The target is isopentenyl-diphosphate delta-isomerase, the enzyme that interconverts the two five-carbon building blocks of isoprenoids. The site is a surface patch made mostly of loops, and the binder is a 64-residue minibinder that meets it with two helices.

Target sequence: MIEENVILVNEKDEQIGLMPKLEAHEKAVLHRAFSVFILNDKNEIMLQQRAHHKYHSPLLWTNTCCSHQREGETNVEAGSRRLFEEMGFKAELKELFHFIYKAPFDNGLTEHELDHVMIGYYNDAPAINPEEVEDWKWMKIEDVKADIEKQPEIYTVWFKIIFDEFDHYLEDHKL

Starting binder sequence: DEKIEEILEDLRRDIRMIKKLKRIIRKTGSPEAKEHFKEYLEKYKRKFKENYKKLMEELAKNDR

Modelled complex:
Amino acid sequence: MIEENVILVNEKDEQIGLMPKLEAHEKAVLHRAFSVFILNDKNEIMLQQRAHHKYHSPLLWTNTCCSHQREGETNVEAGSRRLFEEMGFKAELKELFHFIYKAPFDNGLTEHELDHVMIGYYNDAPAINPEEVEDWKWMKIEDVKADIEKQPEIYTVWFKIIFDEFDHYLEDHKL
Amino acid sequence: DEKIEEILEDLRRDIRMIKKLKRIIRKTGSPEAKEHFKEYLEKYKRKFKENYKKLMEELAKNDR
């Protein structure tokens, strides 16, 4: 099966190379990524549940979508592409911030990402792609926070980290 | 027998995906989203045909 490359970056988000996705996670090499958070007018986040046949973290809950940029894509282009592919709709995305994190998530795999966090707004139900997504729901930000504490095992390792950063950002900027 | 069971499971998965995709295409109002999911529908129709061929080949091996 052909595996896509991820963009290797230094800590300043400058491209320094390309590497197959699996190899980058096996070697824990820093690479560019993005996370999309879609909110509605009730201040709820659109969460997705990863499809049951996904190789990593099947059936776990995470933000609206997250993935890796293709070579030559802007962050917004990459986020818009995957949002449409996974959730079946388009929304205007705005980058809020980026941060670097490193976290093991499977036996022998590690996320080491410079993650570009983007926000967008949408008020209707998504058309979820059954190849990628098992289920979806709206959830209030405070309820997500409480639920991660109550049952952290149903959320992906990366979502727990990224959501904490997102929540702090919103509080600091009164969003 | 184990190989046949694996192929049957793949066929069941392909059928489930085809059913889900047909439902989504019918219900989505966006022409762009319909076209997007039609590409996946054709992908799984091809997967089903390939897996059905594998099944028939394995059954032929077990024929006396």

Every structure and outcome here reflects a computed picture of the interface, and none comes from an experiment.

In the starting design, Met17, Lys20, Leu21 and Ile24 of binder helix 1 gather around target Pro130. On helix 2, Phe37, Tyr40, Lys43 and Tyr44 follow the target loop from Ala127 to Glu131, while Glu32, Ala33 and His36 lie against target Phe84. Each round is compared with the reference, meaning the best design so far, and its replacements carry forward only if they improve on it.

## Round 1: K20E

K20E is predicted to weaken binding. In the reference, Lys20 of binder helix 1 rests against target Pro130, whereas the variant has no reliable placement. Glutamate shortens the side chain and reverses its charge, which may be unwelcome near the target's acidic Glu131 and Glu134.

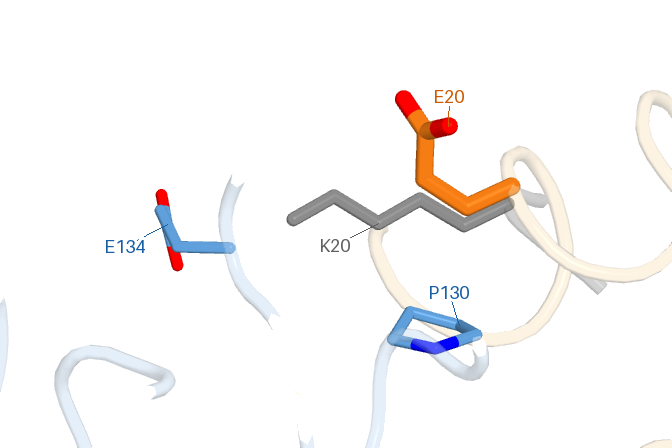
Close-up of K20E with target Pro130 and Glu134, showing the old side chain in gray, the new one in orange and target residues in blue. The close-ups each come from a single predicted structure, whose polar contacts are dashed; the text follows the consensus of the predictions, so the two can differ.

## Round 2: E32R+F37K

With E32R+F37K, predicted affinity is far lower. In the reference, binder Glu32 touches target Phe84 and forms a salt bridge with Lys90, while binder Phe37 lies against target Gly88, Ala127, Ile128 and Asn129. The variant's pose is uncertain. Arginine could repel Lys90, and lysine trades a broad nonpolar ring for a charged chain, but this round cannot separate the two effects.

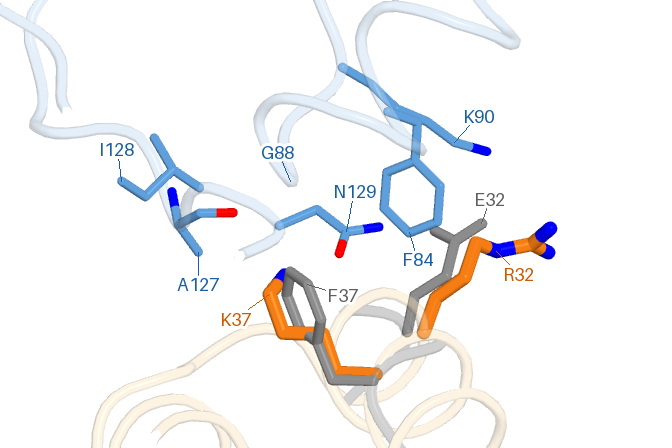
E32R+F37K laid onto the reference pose, with target Phe84, Gly88, Lys90 and Ala127 to Asn129.

## Round 3: E32I

Computed binding drops sharply with E32I, and the binder cannot be placed with confidence. Isoleucine might suit target Phe84, but it cannot pair with target Lys90 as binder Glu32 does. Both replacements at this position remove the acid, which suggests that the starting pose leans on that salt bridge.

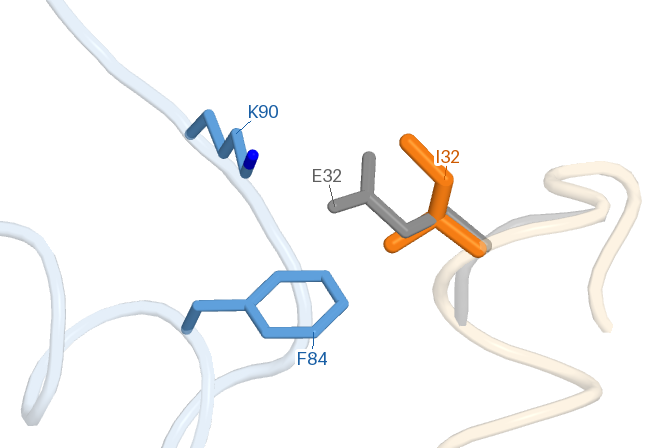
E32I beside target Phe84 and Lys90.

## Round 4: L21V

L21V is predicted to weaken binding greatly. Binder Leu21 belongs to the helix 1 cluster around target Pro130, and the variant yields no dependable pose. Valine is also nonpolar, but it is shorter and less favorable in a helix, so it may fail to reach the proline ring.

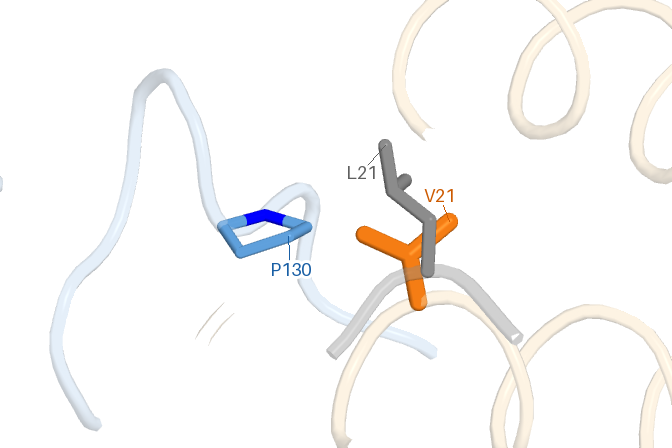
L21V next to target Pro130.

## Round 5: Y44N

Predicted affinity is lower with Y44N. Tyr44, on binder helix 2, makes a hydrogen bond to target Glu131 in the reference. Asparagine can also donate a hydrogen bond but is probably too short to span the gap, although the variant's pose is too uncertain to confirm this.

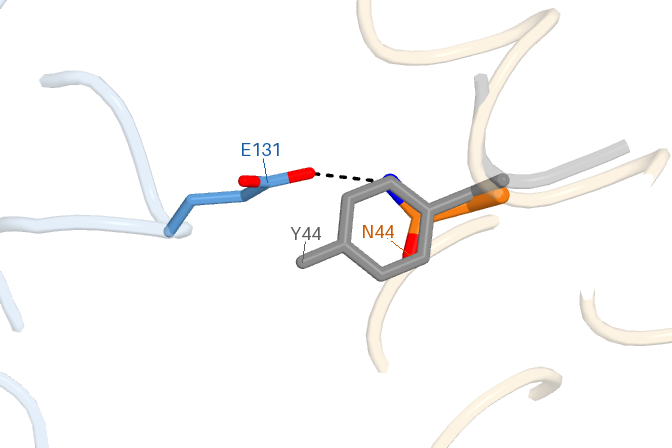
Y44N with target Glu131.

## Round 6: Y44E

Y44E sends computed binding down steeply, and no convincing pose emerges. Glutamate gives up the tyrosine's hydrogen bond to target Glu131 and brings a negative charge toward that acid. Repulsion would explain why this replacement costs more than the neutral asparagine.

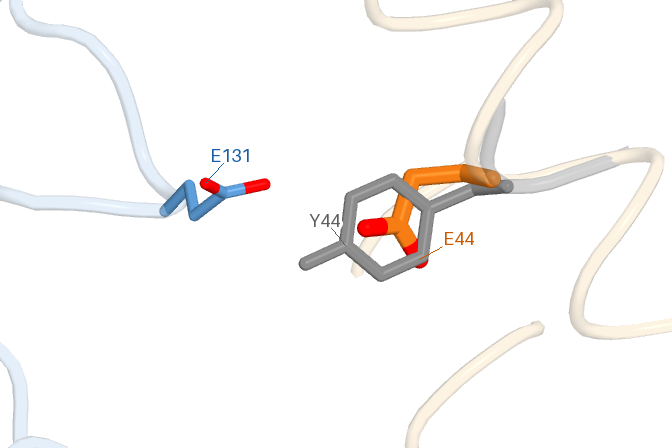
Y44E laid onto the reference pose, with target Glu131.

## Round 7: H36R

For H36R, predicted affinity is much lower, so the starting design remains the reference. Binder His36 sits against target Phe84 and Glu85 and forms a hydrogen bond with the Glu85 backbone. A long, charged arginine may not fit where the compact ring does, but the variant offers no trustworthy contacts to examine.

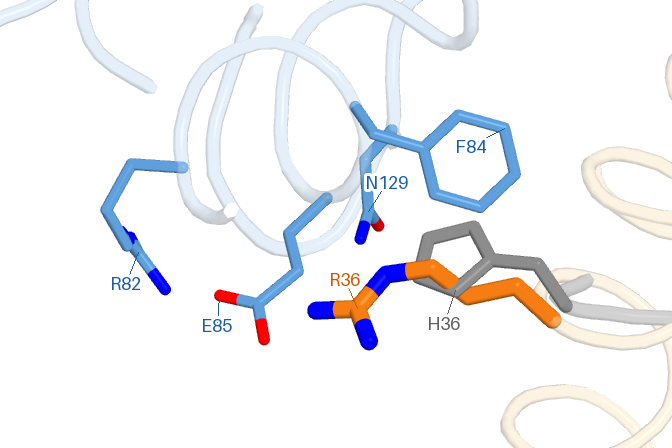
H36R laid onto the reference pose, with target Arg82, Phe84, Glu85 and Asn129.

## Round 8: F37Y

F37Y is predicted to strengthen binding, and the variant becomes the reference. The ring on binder helix 2 stays against target Ala127 and Ile128, leaves Gly88 and Asn129, and gains a hydrogen bond to the Ile128 backbone. Tyrosine plausibly suits this loop because it adds a hydroxyl for exposed backbone while preserving aromatic packing.

The pose also shifts. Binder Arg16 now touches target His52 and forms a salt bridge with Glu134, and binder Lys20 bonds to the backbone of target Pro130. Binder Ile24 leaves Pro130, and binder Glu32 parts from target Phe84 and Lys90, so the lesson of round 3 seems specific to the starting pose.

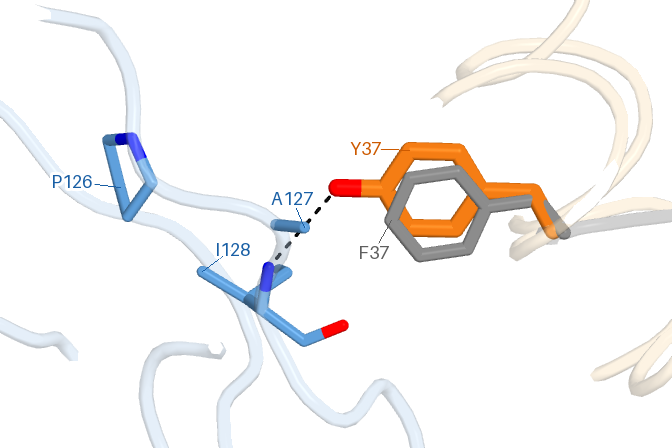
F37Y with the old binder laid onto the new pose, beside target Pro126, Ala127 and Ile128.

## Round 9: R13E+I24H

Computed binding goes up with R13E+I24H, and both helix 1 replacements carry forward. Binder Arg13 lies against target His53, whereas Glu13 makes a hydrogen bond to target His52. Binder Ile24 has no consistent partner in the reference, but His24 contacts target Ile128 and Asp135 and bonds to the Glu134 backbone.

Nearby, binder Arg23 and Lys27 gain salt bridges to target Glu134 and Asp135 respectively, and binder Ala33 meets target Ala127. A polar ring looks well matched to this acidic strand, though the gain cannot be assigned to either replacement alone.

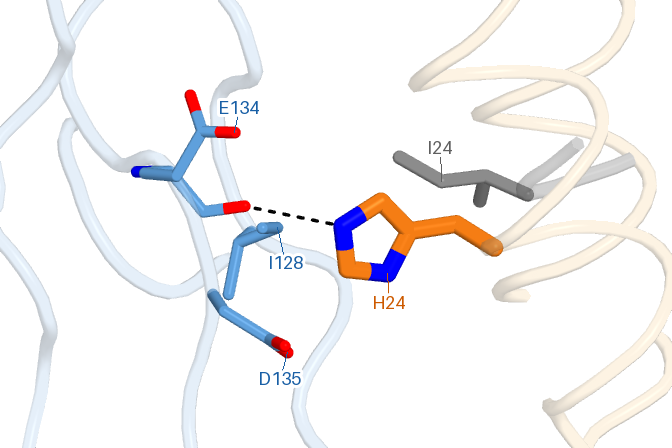
I24H with target Ile128, Glu134 and Asp135.

## Round 10: H24K+H36Y

H24K+H36Y lowers predicted affinity by a large margin and leaves the pose unresolved. Both binder histidines combine packing with hydrogen bonds to target backbone, His24 at Glu134 and His36 now at Ala127 and Ile128. Lysine lacks the ring, and tyrosine puts its polar group farther out. Either change, or both, could spoil the fit.

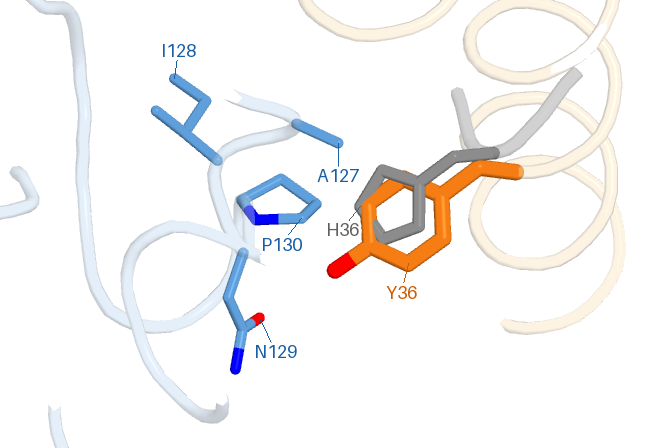
H36Y beside target Ala127, Ile128, Asn129 and Pro130.

## Round 11: R16Y

Predicted affinity is higher with R16Y, which joins the reference. Arg16, on binder helix 1, touches and hydrogen bonds to target His52 and forms a salt bridge with Glu134. Tyr16 lies against both target residues and donates a hydrogen bond to Glu134. The broader packing of a rigid ring apparently outweighs the lost charge pair.

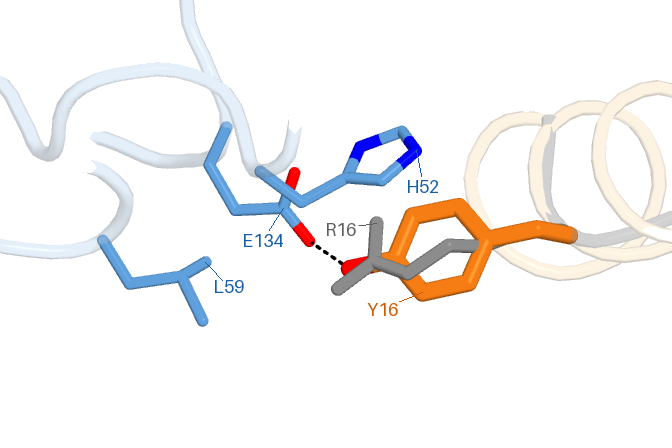
R16Y with target His52, Leu59 and Glu134.

## Round 12: K20R

Computed binding goes down with K20R. Binder Lys20 bonds to the backbone of target Pro130 and Val133, rests on Pro130 and Glu134, and forms a salt bridge with Glu134. Arginine keeps the polar contacts and adds a bond to the Glu134 backbone, but loses the packing against Pro130.

Binder Met17 also loses its contact with target Glu131, His24 its contact with target Ile128, and Lys27 its salt bridge to target Asp135. The bulkier head group seems to gain its extra bond at its neighbors' expense.

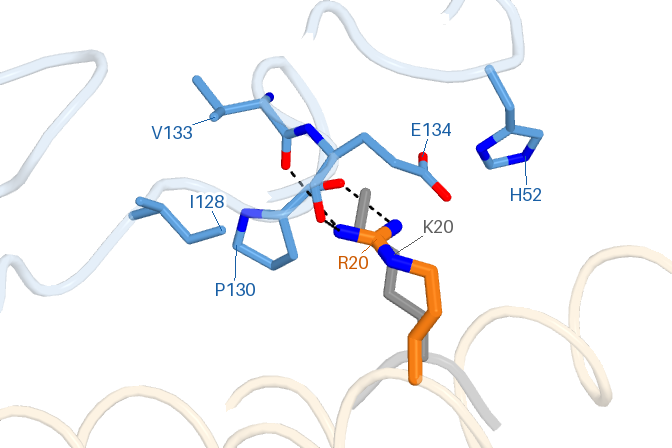
K20R among target His52, Ile128, Pro130, Val133 and Glu134.

## Round 13: Y37L

Y37L is predicted to weaken binding. Leucine still touches target Ala127, but loses the tyrosine's packing and backbone bond at Ile128. Binder His36 also loses both backbone bonds, and binder Tyr40 now touches target Asn129 without bonding to it. A new hydrogen bond from binder Ser30 to target Asp124 does not compensate. Tyr37 probably helps align helix 2 with the loop.

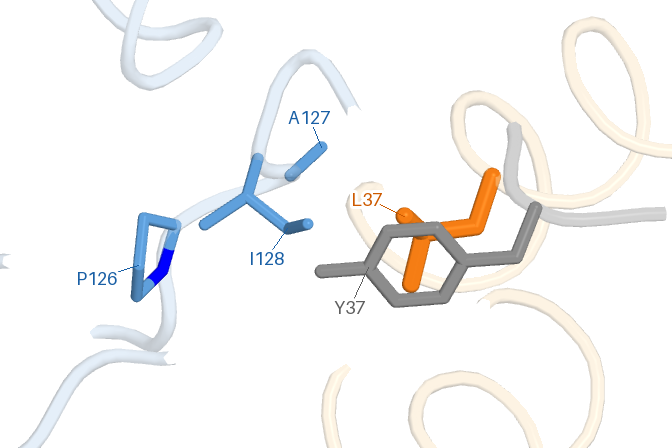
Y37L with target Pro126, Ala127 and Ile128.

## Round 14: Y40Q

With Y40Q, predicted affinity is lower. Binder Tyr40 covers target Pro130 and Glu131 and makes a hydrogen bond to Asn129, while glutamine retains only the Pro130 contact. Binder His36 loses its bond to target Ala127, and binder Tyr44 its packing against Glu131. A flexible amide appears to be a poor substitute for the ring and hydroxyl.

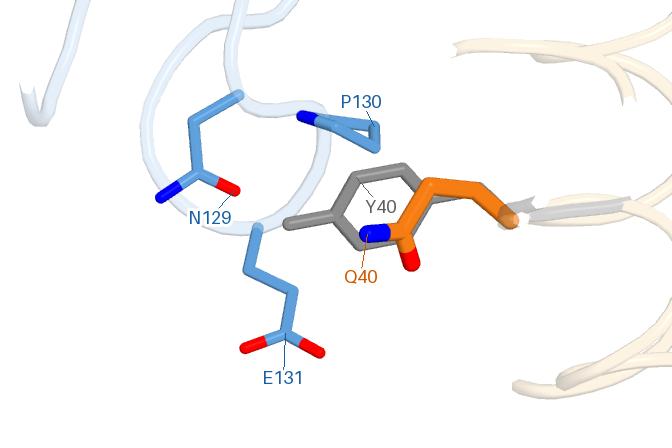
Y40Q beside target Asn129, Pro130 and Glu131.

## Round 15: T28L

T28L brings a large fall in computed binding, with no reliable pose. Thr28 sits in the loop between the binder's helices and only grazes target Ala125, so its contacts do not explain the result. One possibility is that threonine supports the turn that positions the two helices.

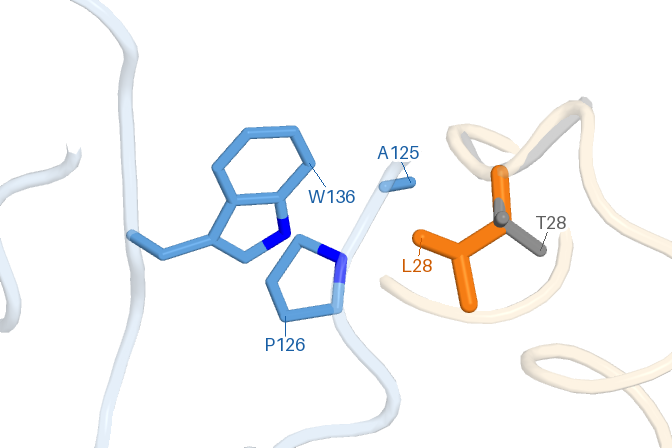
T28L with target Ala125, Pro126 and Trp136.

## Round 16: L21F+Y40F

L21F+Y40F is predicted to weaken binding severely. Binder Phe21 still meets target Pro130, and binder Phe40 still covers Pro130 and Glu131. However, the hydrogen bond to target Asn129 disappears with the hydroxyl, and binder Met17 loses touch with Pro130. Crowding by the larger Phe21 and the missing bond may both contribute, in unknown shares.

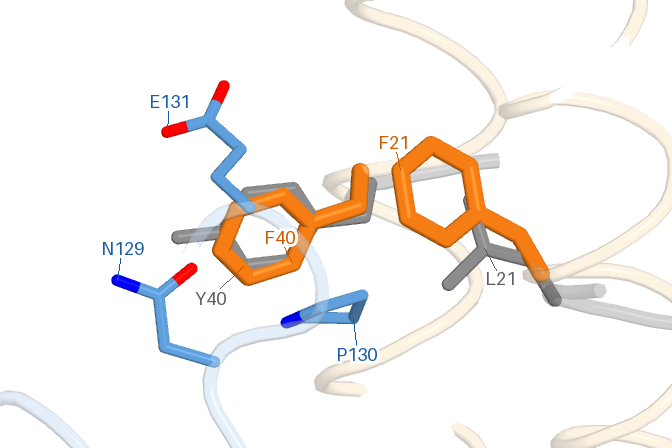
L21F+Y40F with target Asn129, Pro130 and Glu131.

## The best design and what the target favors

The best design is the round 11 variant, which carries R13E+R16Y+I24H+F37Y. Its predicted affinity is far higher than that of the start, and its interface is modelled with confidence.

Final binder sequence: DEKIEEILEDLREDIYMIKKLKRHIRKTGSPEAKEHYKEYLEKYKRKFKENYKKLMEELAKNDR

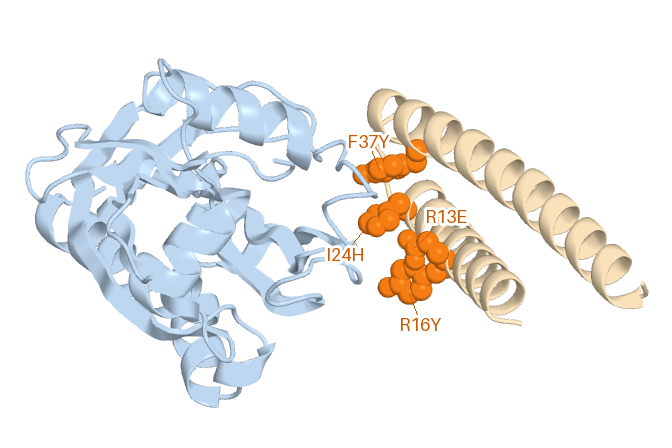
The whole final complex, with the target in pale blue, the binder in pale orange and side chains that differ from the start as orange spheres.

The predictions favor a binder that surrounds target Pro130 and forms hydrogen bonds with the backbone from Ala127 to Glu134. On binder helix 1, this means nonpolar Met17 and Leu21 against the proline, lysine at 20 for the backbone and target Glu134, and tyrosine at 16 against target His52 and Glu134. Binder Glu13 and His24, favored as a pair, reach target His52 and the acidic strand respectively. The binder's positively charged Arg23 and Lys27 both pair with target Asp135 in the final model.

On binder helix 2, the predictions favor rings that can also form hydrogen bonds: His36 and Tyr37 for the target backbone at Ala127 and Ile128, Tyr40 for target Asn129, and Tyr44 for target Glu131, which also pairs with binder Lys43.

They disfavor acids at binder positions 20 and 44, valine at 21, nonaromatic replacements at 37, 40 and 44, and leucine at loop position 28. Even conservative changes, such as K20R or the combination L21F+Y40F, lower predicted affinity, which suggests that the space around target Pro130 calls for the right shape as well as suitable chemistry.